Mutating a minibinder against an RHS repeat protein

The target, from a gammaproteobacterial RHS repeat domain-containing protein: NGLIQQETGFDGQRTAYVYDLNGNLQEKTEYGDDGSQLVTCYERDHAGRLVRKTLPNSSVVDYAYDRQGNLLSVDDSLVQTRGVTDQ

The starting binder, 92 residues long: MEKIYYAKTSKEAEKILEKLLGKEDKEAMLKIAAILEFMEDLKDSPKDRPMVKRLANQLNRIIKRRFKKSKYDIDVEIVDKKFKIRVREKKQ

Backbone model:
Amino acid sequence: NGLIQQETGFDGQRTAYVYDLNGNLQEKTEYGDDGSQLVTCYERDHAGRLVRKTLPNSSVVDYAYDRQGNLLSVDDSLVQTRGVTDQ
Amino acid sequence: MEKIYYAKTSKEAEKILEKLLGKEDKEAMLKIAAILEFMEDLKDSPKDRPMVKRLANQLNRIIKRRFKKSKYDIDVEIVDKKFKIRVREKKQ
């Protein structure tokens, strides 16, 4: 359902990107020399803001925003919630 | 005198900021790292440019508020998909 683009980095690493119809990044796949694929998925709210990143190991990072749209916190399922406001 | 550093990754940017600001305020450095990482996730998404600018502004406010004793004025932004870190010594 989206536009697929591929890039090759300076070190030869191949990465494929999937974008939705509005041009928002939805998925990134990094290819290893052994044929392995590391997929990162991105989920967005109705405003198009990134609210969740799902890493290849299935761990999740959640992003919360305040009423003004500033980043309020980052919640990594493997580590901990990190508040990013200056208090 | 102004110095400018470029970093391709959030980890590189974090190392530069840590060297300039020190490790004493661990909580602030964790917040900075989280924001840099999020900026890196979004810098390759053209539709996210406004959020990247908002994150940069937030990052720069944290640096200004939590590292008031630093001899450096620091400004971080994304230019050409890289972190641009401008550093100037404060006149005190």
């Amino acid at each position: 359902n989206g536009l697929i683009q591929q890039e090759t980095g300076f070190d030869g690493q191949r990465t494929a990107y999937v974008y939705d119809l509005n041009g928002n990044l939805q998925e990134k796949t990094e290819y290893g020399d052994d044929g392995s694929q590391l997929v990162t998925c991105y989920e967005r709210d109705h405003a198009g803001r990134l609210v969740r990143k799902t890493l290849p190991n299935s761990s999740v990072v959640d992003y919360a925003y305040d009423r003004q749209g500033n980043l309020l916190s980052v919640d990594d399922s493997l580590v901990q919630t990190r508040g990013v406001t200056d208090q | 005198m102004e110095k400018i550093y470029y970093a391709k990754t959030s980890k590189e940017a974090e190392k530069i900021l840590e060297k300039l600001l020190g490790k004493e305020d661990k909580e602030a450095m964790l917040k900075i790292a989280a924001i840099l990482e999020f900026m890196e996730d979004l810098k390759d998404s053209p539709k996210d440019r406004p959020m990247v600018k908002r994150l940069a502004n937030q990052l720069n406010r944290i640096i200004k508020r939590r590292f008031k004793k630093s001899k450096y004025d620091i400004d971080v932004e994304i230019v050409d998909k890289k972190f641009k870190i401008r550093v100037r010594e404060k006149k005190q």

The site lay across the target's strands and loops. On binder helix 2, F38 rested against target L50, Y63, Y65 and L71, while E37 and D41 paired with target R82 and K53. The following loop ran past target G23 and L25, and Q58 on helix 3 hydrogen-bonded to the target backbone. Residues below are the binder's unless marked as the target's. All structures and binding outcomes were computed predictions, not measurements.

L55I/K81R likely favored complex formation and became the running best. On helix 3, I55 touched target L71 as leucine had. Loop residue K81 had made no lasting contact, whereas arginine lay against target I4, formed a salt bridge with target E7 and hydrogen-bonded to target Y17. Its broad, charged tip plausibly supplied the gain, though neither mutation was tested alone.

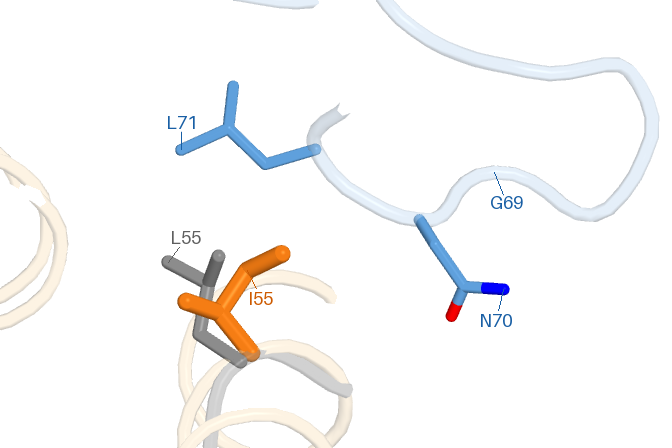
L55I near target G69, N70 and L71, with the old side chain gray, the new one orange and target residues blue. These views use one predicted model apiece and draw its polar contacts as dashes; the text goes by what most predictions agree on, which may be fewer bonds.

The predicted verdict on E37P/L42K was strongly detrimental. These helix 2 positions had held a salt bridge to target R82 and a nonpolar contact with target L50, and the variant could not be placed reliably. Proline may have distorted the helix, and lysine may have brought charge into a greasy patch.

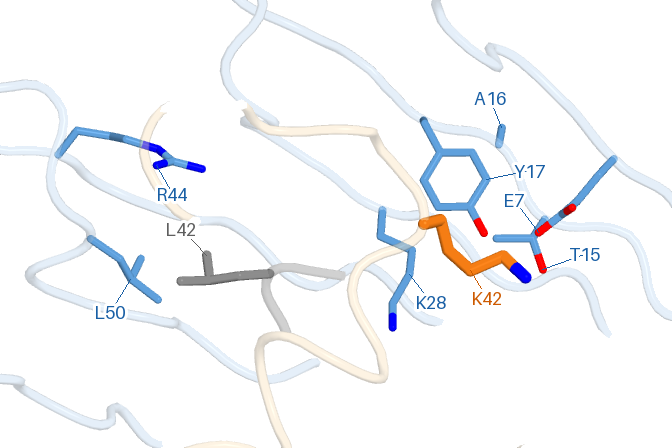
L42K laid onto the earlier design's pose, with target residues including Y17, R44 and L50.

With A34Y/L42N, modelled binding got worse. On helix 2, tyrosine kept alanine's contact with target V74 but not target R82, and E37 switched its salt bridge from target R82 to target K53. N42 traded packing against target L50 for a hydrogen bond to target R44. Either crowding or lost nonpolar contact could have been responsible.

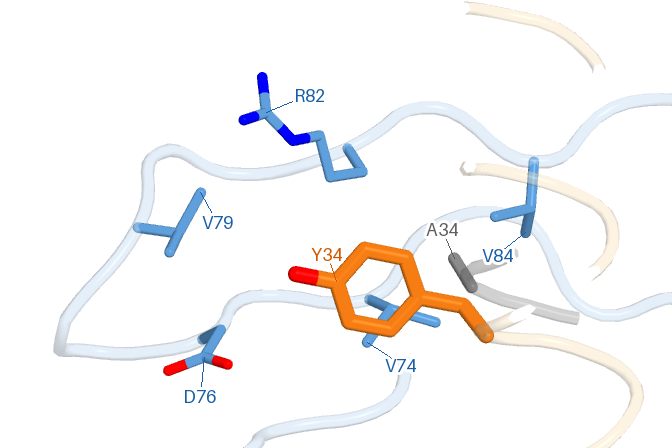
A34Y with target residues including V74, R82 and V84.

Predicted binding with D44E/R81N worsened. In the loop after helix 2, E44 kept aspartate's contacts with target Y17 and Y19 but sat near the like charge of target E7. The short, neutral N81 lost all of arginine's contacts, including the bridge that may have offset that repulsion.

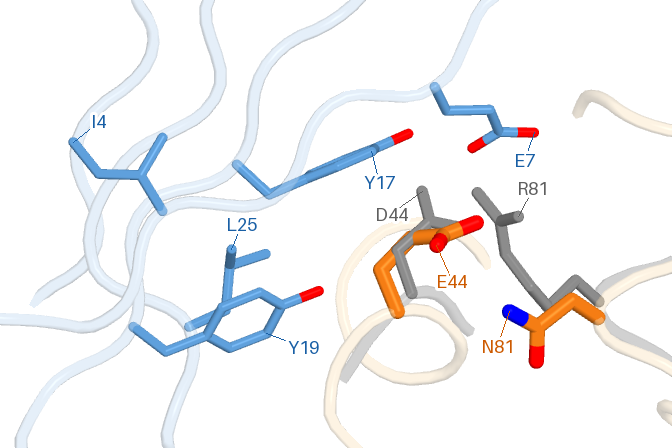
D44E and R81N with target I4, E7, Y17, Y19 and L25.

R54W/I55W likely left complex formation about unchanged and was not kept. On helix 3, W54 gave up target G69 and only grazed target N70, while W55 covered target N70 as well as L71. Elsewhere, K31 exchanged its hold on target G83 through T85 for a salt bridge with target D86, so gains and losses may have cancelled.

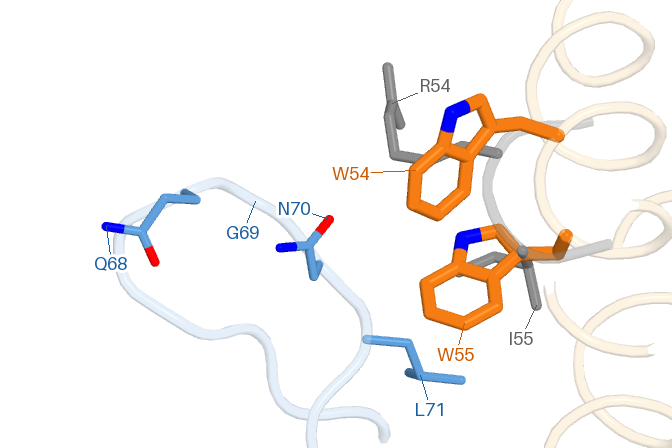
R54W and I55W beside target Q68, G69, N70 and L71.

E37L/R61H was computed to be strongly detrimental. Leucine lost the salt bridge to target R82 and merely brushed target K53, while histidine, on helix 3, lost the bridge to target D86. Both mutations removed a charge pair, so their shares of the cost were unclear.

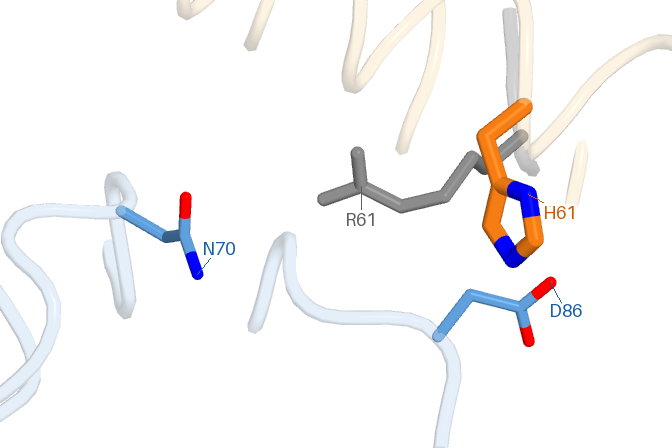
R61H with target N70 and D86.

When it came to D41V/S45Y, expected binding got much worse. Valine still touched target Y42 but could not replace aspartate's salt bridge to target K53 or hydrogen bond to target Y63. In the loop, tyrosine added packing against target Y19 but lost serine's hydrogen bond to the backbone of target L25. Neighboring D44 also lost contacts, suggesting a displaced loop.

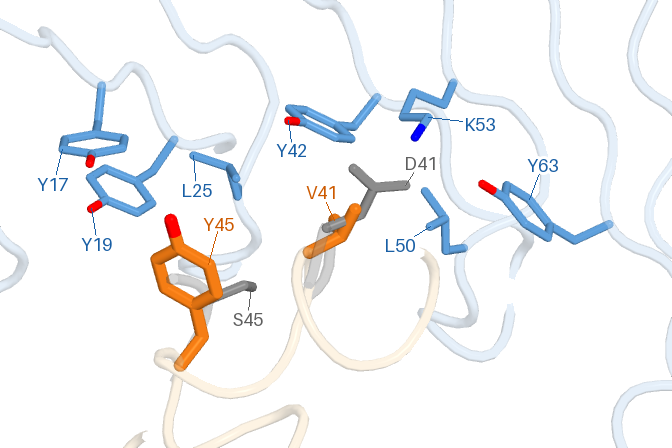
D41V and S45Y with target residues including Y19, L25, Y42, K53 and Y63.

Modelled binding with K47G/M51L improved, and both mutations joined L55I/K81R in the running best. Loop residue K47 had touched target N22 and G23, hydrogen-bonding to the former. Glycine instead bonded backbone to backbone with target G23, perhaps because it can adopt turns that other residues resist. On helix 3, L51 kept methionine's contact with target R49 but not target Y65, while Q58 and R61 gained contacts with target N70. Neither mutation could be credited separately.

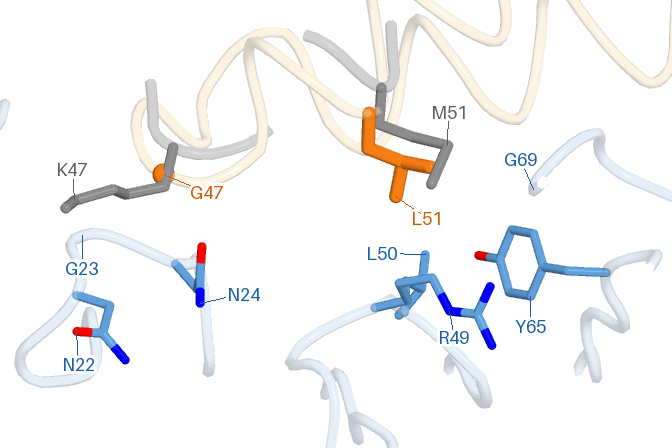
K47G and M51L with target residues including N22, G23, R49 and Y65.

K3R/L30N likely had little effect on complex formation and was not carried forward. Position 3, on strand 1, had no lasting target contact with either side chain. Position 30, on helix 2, went from none to a glancing touch on target R82, consistent with a peripheral role.

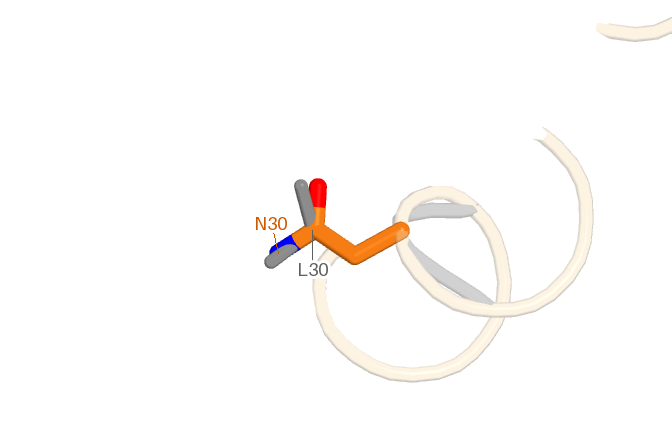
L30N, with no target residue near enough to be drawn.

The computed verdict on E37D/Q58M was strongly detrimental. Aspartate kept the charge but, being one carbon shorter, scarcely reached target R82. Methionine stayed against target L71 but lacked the amide with which glutamine had hydrogen-bonded to the backbone of target L71 and V84. Both reach and polarity may have mattered.

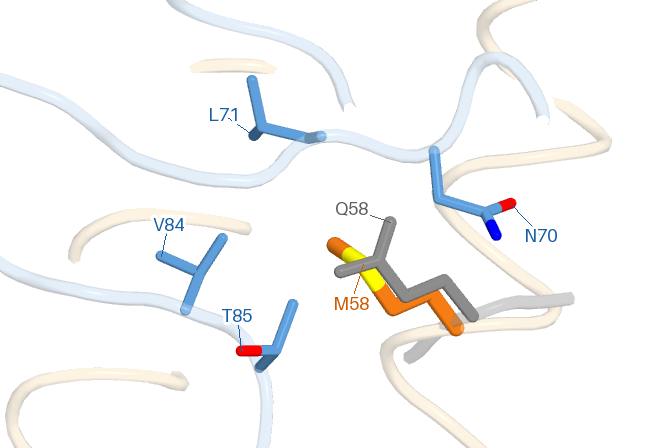
Q58M with target N70, L71, V84 and T85.

For F38Y/Q58N, predicted binding got much worse. Tyrosine gained a hydrogen bond to target Y65 but lost contact with target L50. Asparagine retained an amide, yet seemed too short to make glutamine's bonds to the backbone of target L71 and V84.

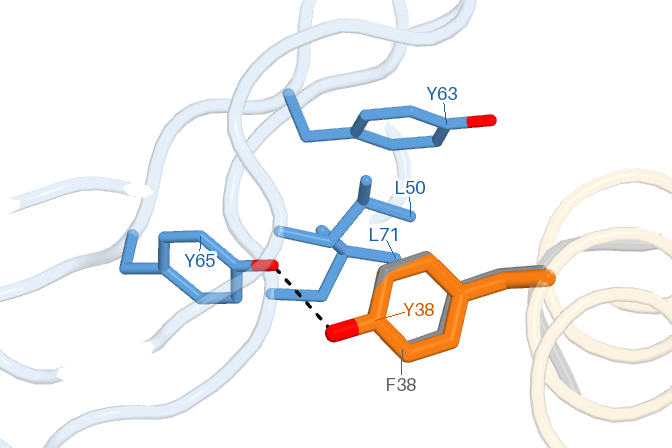
F38Y among target L50, Y63, Y65 and L71.

Expected binding with P46F/G47T worsened sharply. Proline had nestled against target L3 and Y19, whereas phenylalanine only skimmed target N1 and G23. Threonine hydrogen-bonded to target N24 but lost glycine's backbone bond to target G23. The proline and glycine pair probably shaped the loop to fit this surface.

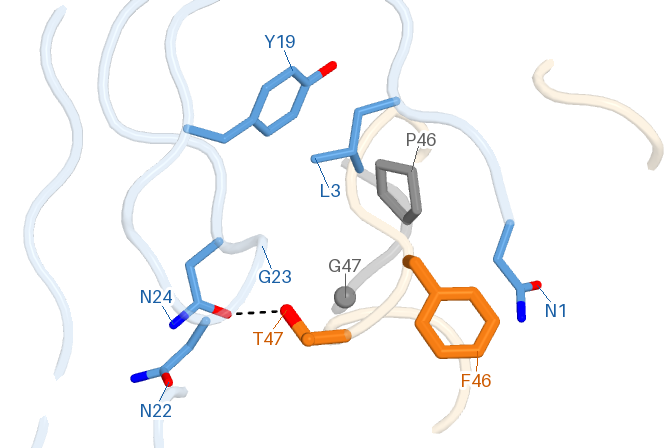
P46F and G47T with target residues including L3, Y19, G23 and N24.

Q58M/R81N likely disfavored complex formation by a wide margin. Methionine lay against target L71 and V84 without bonding to their backbone, and asparagine lost arginine's contacts with target I4, E7 and Y17. Each mutation had already appeared in a poorer variant, suggesting that both sets of polar contacts mattered.

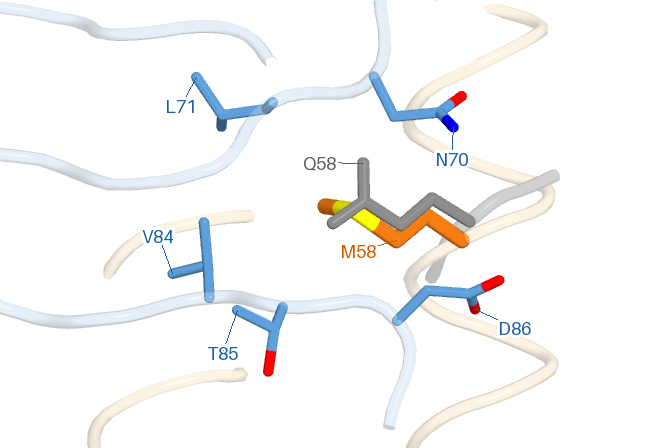
Q58M with target N70, L71, V84, T85 and D86.

K15E/F38Q came out as detrimental in the prediction. Position 15, on helix 1, had no stable target contact before or after. Q38 touched target Y63 and L71 and hydrogen-bonded to target Y65, but no longer reached target L50, and I55 lost its contacts. Removal of the aromatic ring was the likelier cause.

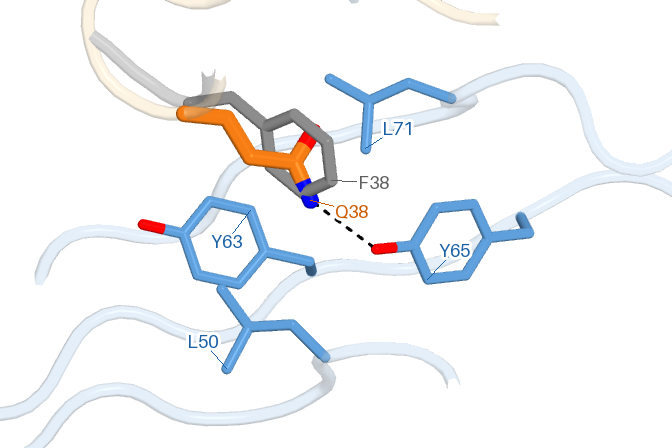
F38Q among target L50, Y63, Y65 and L71.

As for I55A/R61M, modelled binding stayed about where it was, and the running best stood. Alanine withdrew from target N70 and L71, and methionine lost arginine's bonds to target N70 and D86. R54 and R66 picked up contacts with target N70 and D86 respectively, perhaps compensating. This tolerance pointed toward E37L as the costlier half of E37L/R61H.

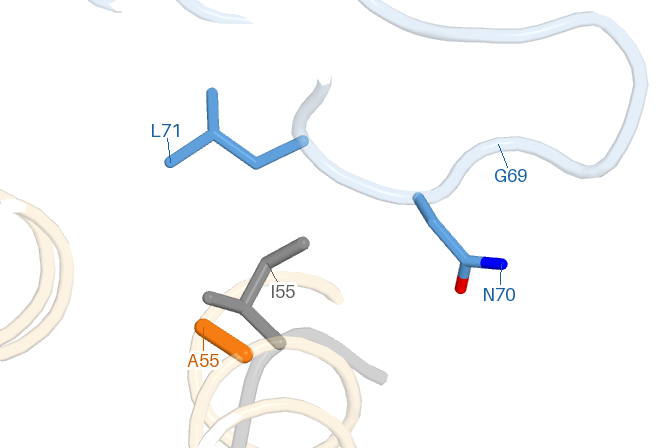
I55A near target G69, N70 and L71.

Computed binding with D48E/Q58E worsened greatly, and no dependable bound arrangement emerged. Loop residue D48 had paired with target R44, a geometry that a longer acid might have upset. Glutamate at 58 could not donate hydrogen bonds to the target backbone as glutamine could, and may have buried a charge beside target L71.

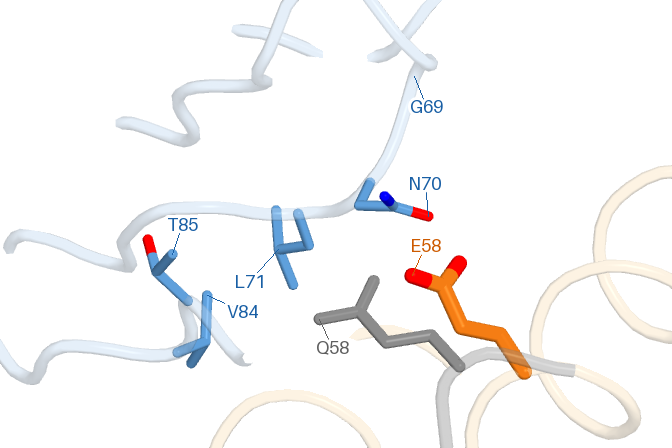
Q58E with target G69, N70, L71, V84 and T85.

D44E/L51Q likely disfavored complex formation. E44 kept aspartate's contacts, including its closeness to the like-charged target E7, so these explained little. Q51 replaced leucine's packing against target R49 with faint touches on target R49, Y65 and G69, suggesting that a polar side chain settled less well there.

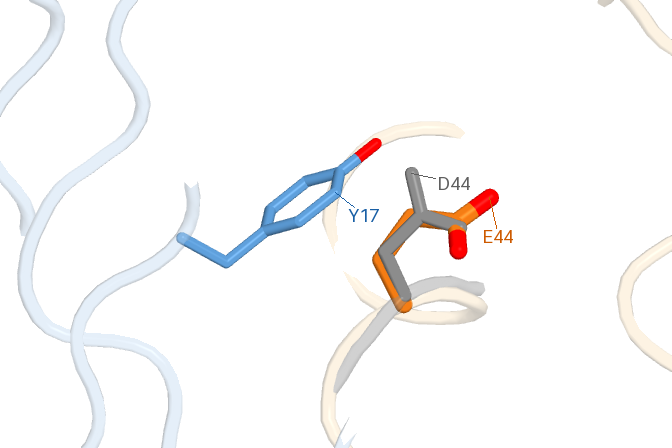
D44E beside target Y17.

The predicted verdict on A34F/I55S was detrimental. Phenylalanine met target V84 instead of target R82, and serine lost isoleucine's contacts with target N70 and L71. As in the A34Y variant, the bridge from E37 to target R82 disappeared, suggesting that a large ring at 34 interfered with it.

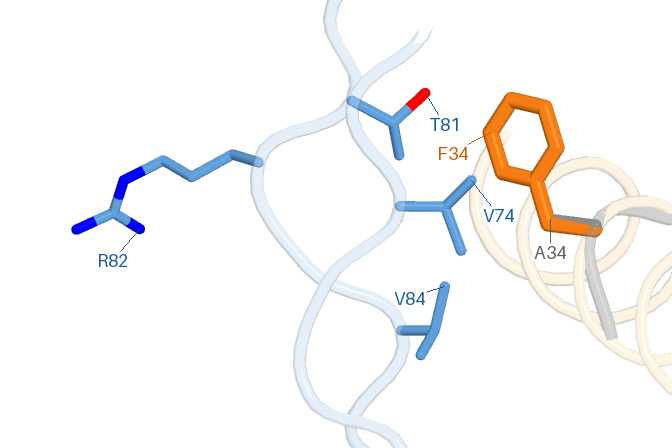
A34F with target V74, T81, R82 and V84.

The best design overall carried K47G/M51L/L55I/K81R. It was predicted to bind far better than the start, with a confidently modelled interface.

Its sequence: MEKIYYAKTSKEAEKILEKLLGKEDKEAMLKIAAILEFMEDLKDSPGDRPLVKRIANQLNRIIKRRFKKSKYDIDVEIVDRKFKIRVREKKQ

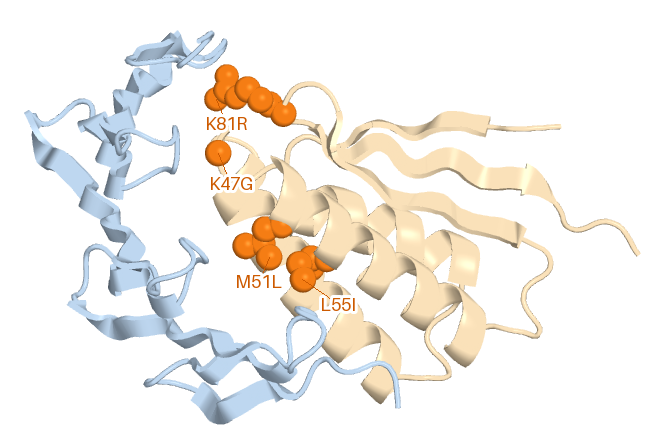
The final complex, with the target pale blue, the binder pale orange and side chains that differ from the start as orange spheres.

Because mutations came in pairs, preferences at single positions remained inferences. The predictions favored a nonpolar center, with F38 against target L50, Y63, Y65 and L71, and L42 alongside. Around it they favored acids facing the target's bases: E37 to target R82, D41 to target K53 and D48 to target R44. Glutamine at 58 had the length and amide to bond to the target backbone, and arginine at 81 engaged target E7 and Y17. The preferred loop was compact, with D44, S45, P46 and G47, followed by leucine at 51.

Positions 54, 55 and 61 tolerated some substitutions, as did the peripheral 3 and 30. The predictions argued against aromatic bulk at 34, 45 or 46, shortening the acid at 37, removing the charge at 37 or 41, adding polarity at 38 or 42, and replacing Q58 or R81.